Researcher: The target is bacterial 5-hydroxyisourate hydrolase: MTHLTTHVLDSVCGEPAAGIAVTLAAAATPLAHGATDSDGRLALGPDRLEPGEYSLTFRTGDYFAARGTASFHPSVTVTFTVDDSGRHLHVPLLLSPFAYSTYRGS

The starting antibody Fv, numbered sequentially along each chain, is: VH: QVQLQQSGPRLVRPSQTLSLTCAISGDSIKKWLNAWSWIRQSPSRGLEWLGRTFFADLPHNDYAVSVKSRITVNPDTSRNQFTLQLNSVTPEDTALYYCARHSIIKEDFDIWGQGTLVTVSS VL: QSALTQPASVSGSPGQSITISCTGTSSDIGAYGTVSWYQQHPDKAPKVLLYEVSKRPSGVSSRFSGSKSGNTASLTISGLQAEDQADYHCSSLASPTGYVFGGGTKLTVL

Modeller: All structures and outcomes here are computed predictions, with no binding measurements behind them.

Researcher: What happens with VH W32→F and VH A56→V together?

Modeller: The pair is predicted to be deleterious. In the parent, meaning the best design so far, W32 in CDR-H1 rests against target L31, G45 and P46, and A56 in CDR-H2 also meets that leucine. The mutant has no reliable bound position, and the effects of the two edits cannot be separated here.

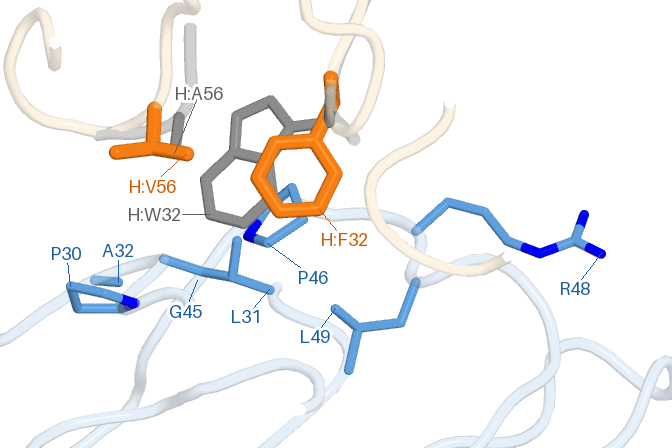
VH W32→F and A56→V are shown near target L31, G45 and P46, with old side chains gray, new ones orange and target residues blue. Throughout, dashed lines are the polar contacts of just the one model drawn; the text follows the consensus of the predictions, so the two can differ.

Researcher: And VH W32→F alone?

Modeller: It scores below the parent, so this edit is harmful even without the valine. No dependable binding geometry emerges. Phenylalanine is aromatic but smaller than tryptophan, and may fail to span the surface from target L31 to G45 and P46.

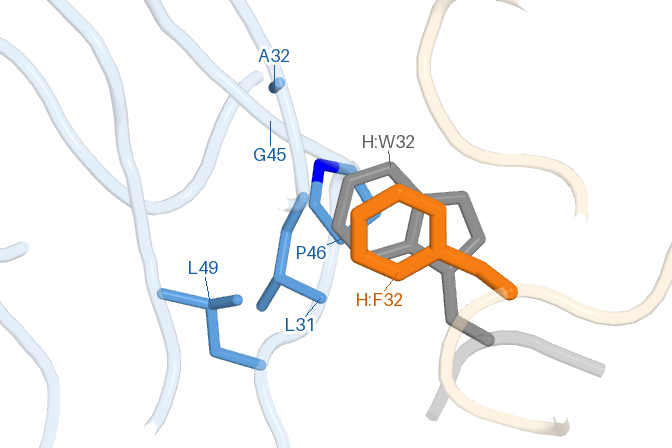
VH W32→F is shown with target L31, G45 and P46.

Researcher: What does VH I104→W do in CDR-H3?

Modeller: Predicted binding is weaker. Isoleucine lies against target T29, whereas the tryptophan mutant cannot be placed with confidence. A large, rigid indole may need more room than this spot offers.

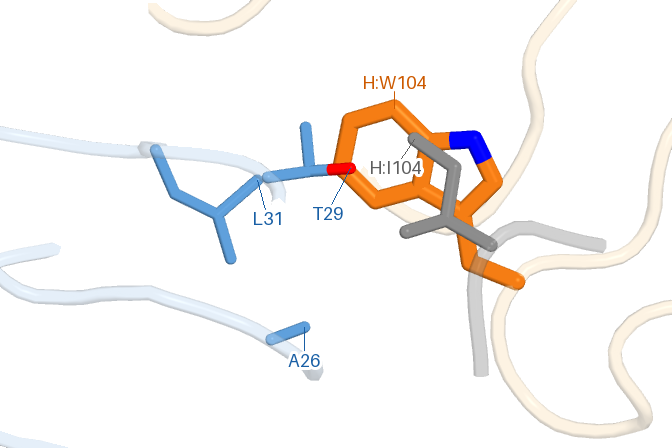
VH I104→W is laid onto the parent's pose beside target A26, T29 and L31.

Researcher: How about VH D57→L, in CDR-H2?

Modeller: It underperforms in silico. D57 makes a backbone-to-backbone hydrogen bond with target L31 and touches target A32; with leucine, the bound arrangement becomes uncertain. Leucine has the same backbone groups, so the cause presumably lies in trading a short, charged side chain for a bulkier, nonpolar one.

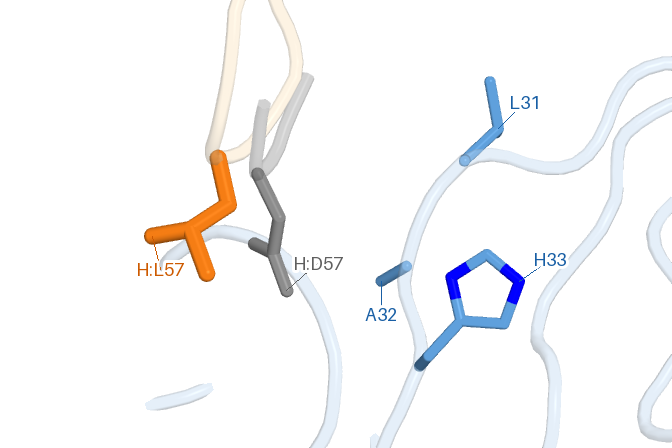
VH D57→L is overlaid on the parent's pose near target L31, A32 and H33.

Researcher: What comes of VH W32→Y?

Modeller: The modelled interface deteriorates, and no trustworthy contacts replace those with target L31, G45 and P46. Tyrosine adds a polar hydroxyl to a single ring, which probably cannot stand in for tryptophan's broad face on this nonpolar patch.

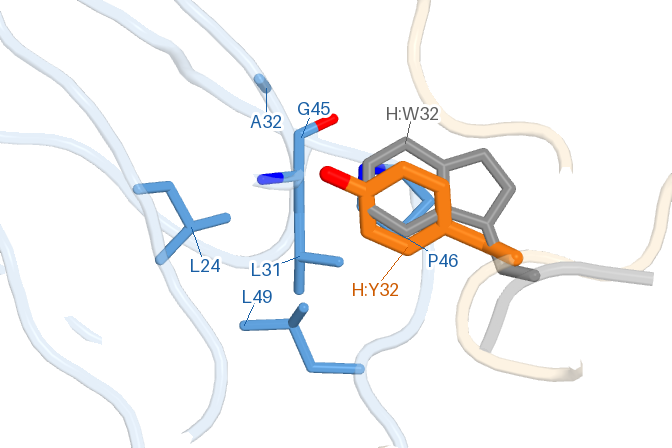
VH W32→Y appears with target L24, L31, G45 and P46.

Researcher: And VH A56→W?

Modeller: This edit is predicted to be deleterious. Alanine's methyl group sits against target L31, while the mutant finds no convincing placement. I infer that the loop approaches the target too closely to admit an indole.

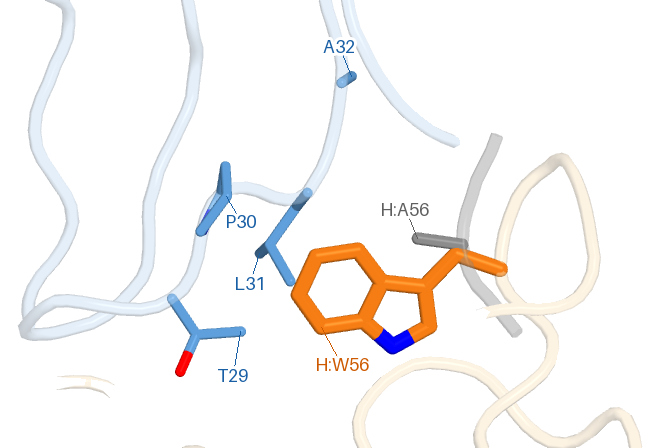
VH A56→W is laid onto the parent's pose by target T29, P30, L31 and A32.

Researcher: How does VH D57→S fare?

Modeller: It scores below the parent, and the contacts with target L31 and A32 give way to an unresolved complex. Since small, polar serine and larger, nonpolar leucine both fall short, bulk alone is an unlikely explanation. The carboxylate may supply polar interactions or help shape the loop.

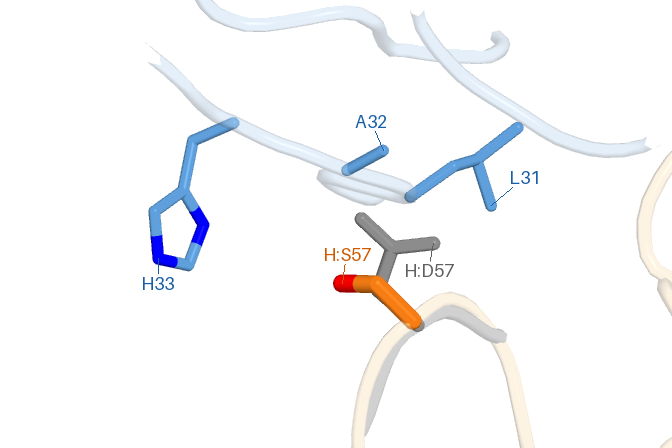
VH D57→S is shown beside target L31, A32 and H33.

Researcher: What about VH R52→Y, also in CDR-H2?

Modeller: Predicted binding weakens. Arginine hydrogen-bonds to target T29, and the mutant has no well-defined bound state. Tyrosine can hydrogen-bond too, but its rigid ring may not put the hydroxyl where arginine's flexible chain puts its guanidinium group.

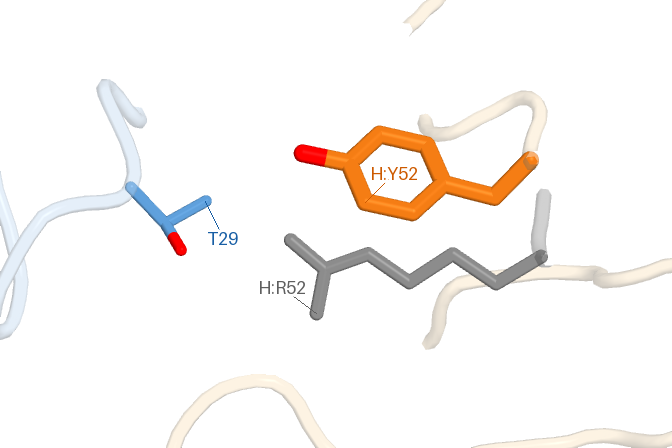
VH R52→Y is shown with target T29.

Researcher: What is the effect of VH A56→F?

Modeller: The mutant underperforms in silico. Alanine's fit against target L31 has no reliable counterpart with phenylalanine. As with tryptophan, crowding by the ring is a plausible cause.

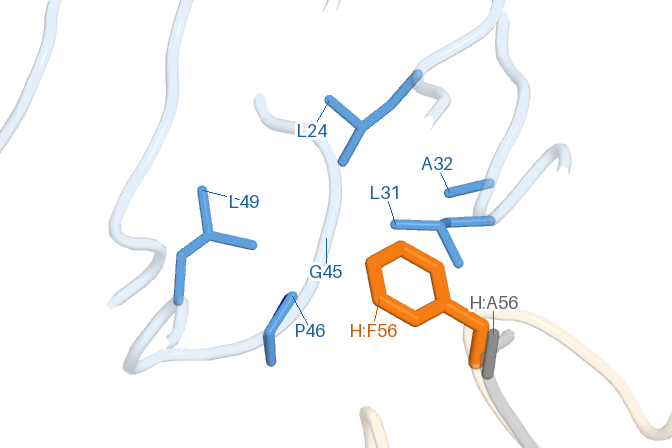
VH A56→F appears with target L31, A32, P46 and L49.

Researcher: And VH A56→R?

Modeller: It is also predicted to be deleterious, leaving the Fv's position in doubt. Arginine brings length and charge where a methyl group met the nonpolar target L31. What it shares with phenylalanine and tryptophan is size, which suggests that space is the constraint.

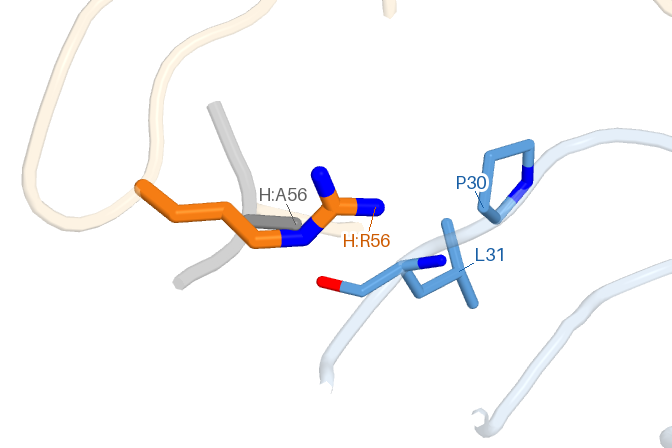
VH A56→R is overlaid on the parent's pose near target P30 and L31.

Researcher: How does VH W32→M compare?

Modeller: It scores below the parent, with no credible arrangement over target L31, G45 and P46. Methionine is hydrophobic but narrow and flexible. Taken with phenylalanine and tyrosine, it suggests that this patch needs the indole's size and shape. The starting design remains the parent.

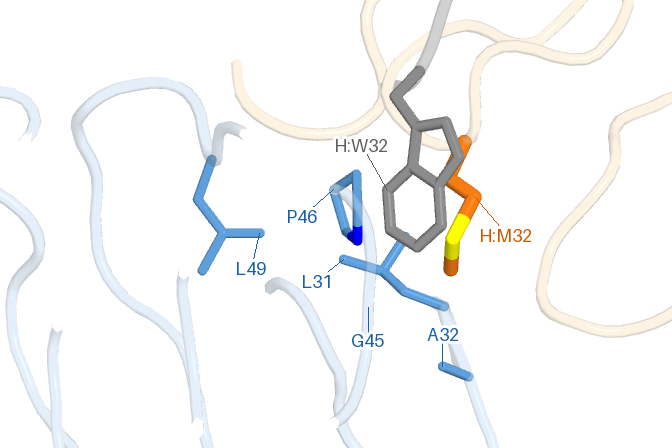
VH W32→M is shown with target L31, G45 and P46.

Researcher: What does VL T34→Y do in CDR-L1?

Modeller: It is predicted to be beneficial. Threonine has no consistent contact with the target, whereas tyrosine reaches target A27, probably because its longer side chain bridges a gap and offers a ring to the alanine. Elsewhere, VH I104 gains contact with target L31 and VH E107 with target A27, while VL P96 eases away from target A28. This mutant becomes the parent.

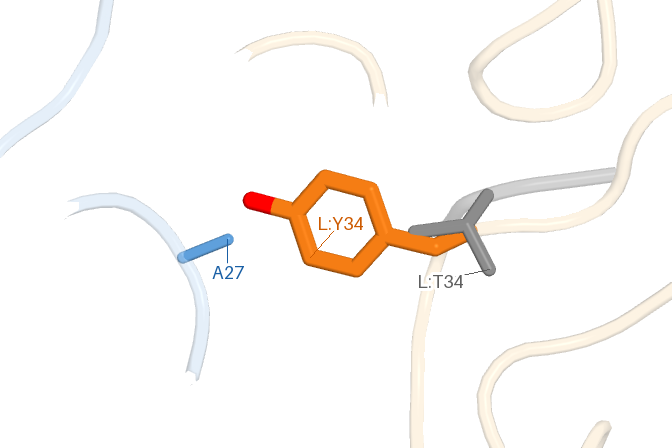
VL T34→Y is shown beside target A27.

Researcher: What happens with VH H60→Y plus VL P96→G?

Modeller: The modelled interface improves. H60 in CDR-H2 only grazes target L31, but tyrosine lies against target H33 and hydrogen-bonds to it, as suits a partner that is both aromatic and polar. In CDR-L3, proline's faint contacts with target A28 and T29 disappear with glycine. VH E107 also loses its contact with target A27. The tyrosine looks the likelier source of the gain, but neither edit is tested alone. Both are carried forward.

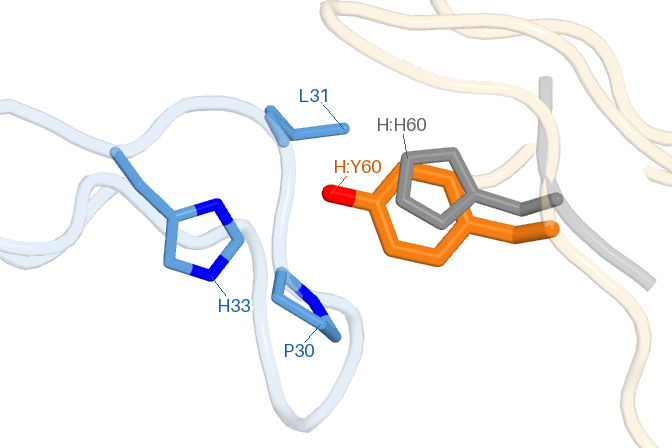
VH H60→Y appears with target P30, L31 and H33.

Researcher: And VH L33→F with VH I105→F?

Modeller: Predicted binding is weaker, so the parent stays. In CDR-H1, L33 meets target L31 and E50, and phenylalanine adds target P46, L49 and Y54. In CDR-H3, I105 meets target Y54, and phenylalanine adds target A26 and G52. However, VH D57 loses a hydrogen bond that the parent makes to target H33, VH W32 loses target A32, and VH I104 loses target L31. The added bulk may gain local contact at the expense of the fit nearby.

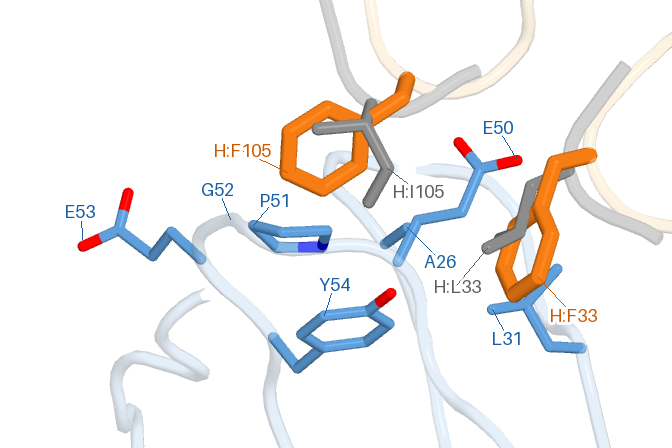
VH L33→F and I105→F are shown with target A26, L31, E50, G52 and Y54.

Researcher: What about VH L33→F alone?

Modeller: It outperforms the parent in silico and is kept. The ring again retains target L31 and E50 and extends to P46, L49 and Y54, apparently covering this largely hydrophobic patch better than leucine does. VH D57 gains packing against target L31, although VH W32 still loses target A32. The comparison points to VH I105→F as the harmful edit in the previous pair, at least alongside VH F33.

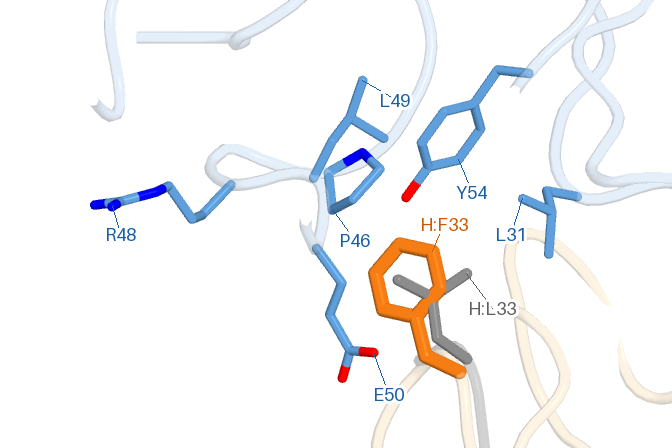
VH L33→F is shown among target L31, P46, L49, E50 and Y54.

Researcher: How do VH R52→K and VH I104→Q fare together?

Modeller: They score below the parent and are dropped. Arginine's hydrogen bond to target T29 dwindles to a glancing contact with lysine. Isoleucine rests on the same threonine, while glutamine merely brushes target A26, A27, T29 and L31. VH W32 regains target A32 and VH E107 regains target A27, but VH D57 loses its packing against target L31. Lysine's shorter reach, glutamine's polarity or both could be responsible.

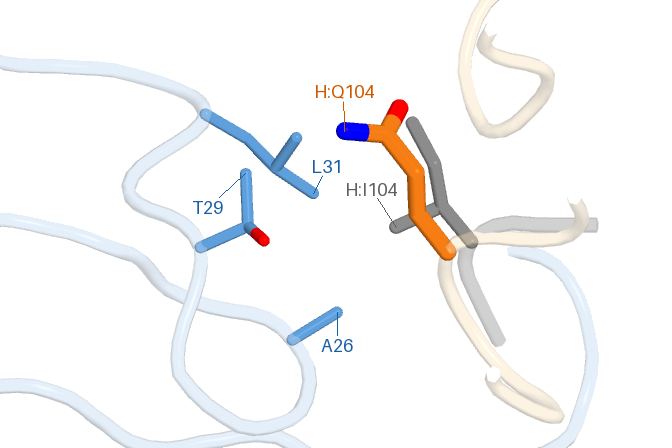
VH I104→Q appears with target A26, T29 and L31.

Researcher: Which design is best overall?

Modeller: The one carrying VH L33→F, VH H60→Y, VL T34→Y and VL P96→G. It scores far above the start, and its interface is predicted with confidence.

Its sequence is: VH: QVQLQQSGPRLVRPSQTLSLTCAISGDSIKKWFNAWSWIRQSPSRGLEWLGRTFFADLPYNDYAVSVKSRITVNPDTSRNQFTLQLNSVTPEDTALYYCARHSIIKEDFDIWGQGTLVTVSS VL: QSALTQPASVSGSPGQSITISCTGTSSDIGAYGYVSWYQQHPDKAPKVLLYEVSKRPSGVSSRFSGSKSGNTASLTISGLQAEDQADYHCSSLASGTGYVFGGGTKLTVL

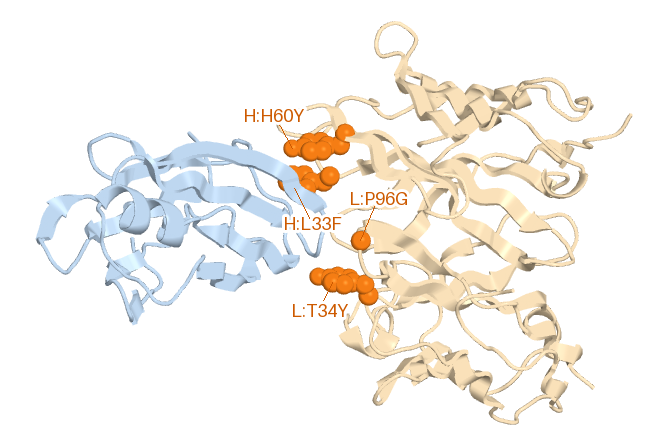
The whole final complex is shown with the target pale blue, the binder pale orange and the side chains that differ from the start as orange spheres.

Researcher: What does this target want from a binder?

Modeller: The predictions favor broad aromatic cover around target L31, with tryptophan at VH 32 reaching target G45 and P46, and phenylalanine at VH 33 extending to target L49 and Y54. Tyrosine is favored at VL 34, against target A27.

Along the target strand from T29 to H33, they favor well-placed hydrogen bonds. Arginine at VH 52 bonds to target T29, which VH F54 also touches. Aspartate at VH 57 pairs its backbone with target L31 and bonds to target H33. Tyrosine at VH 60 lies against target P30 and also bonds to that histidine, though its benefit is seen only together with glycine at VL 96.

They also favor keeping alanine at VH 56 and the isoleucines at VH 104 and 105, against target L31, T29 and Y54 respectively. The changes to avoid are shrinking VH W32, replacing VH R52 or D57, putting a large side chain at VH 56, and adding bulky rings at VH 104 or 105. Extra contact at one position appears to help only when the rest of the interface can accommodate it.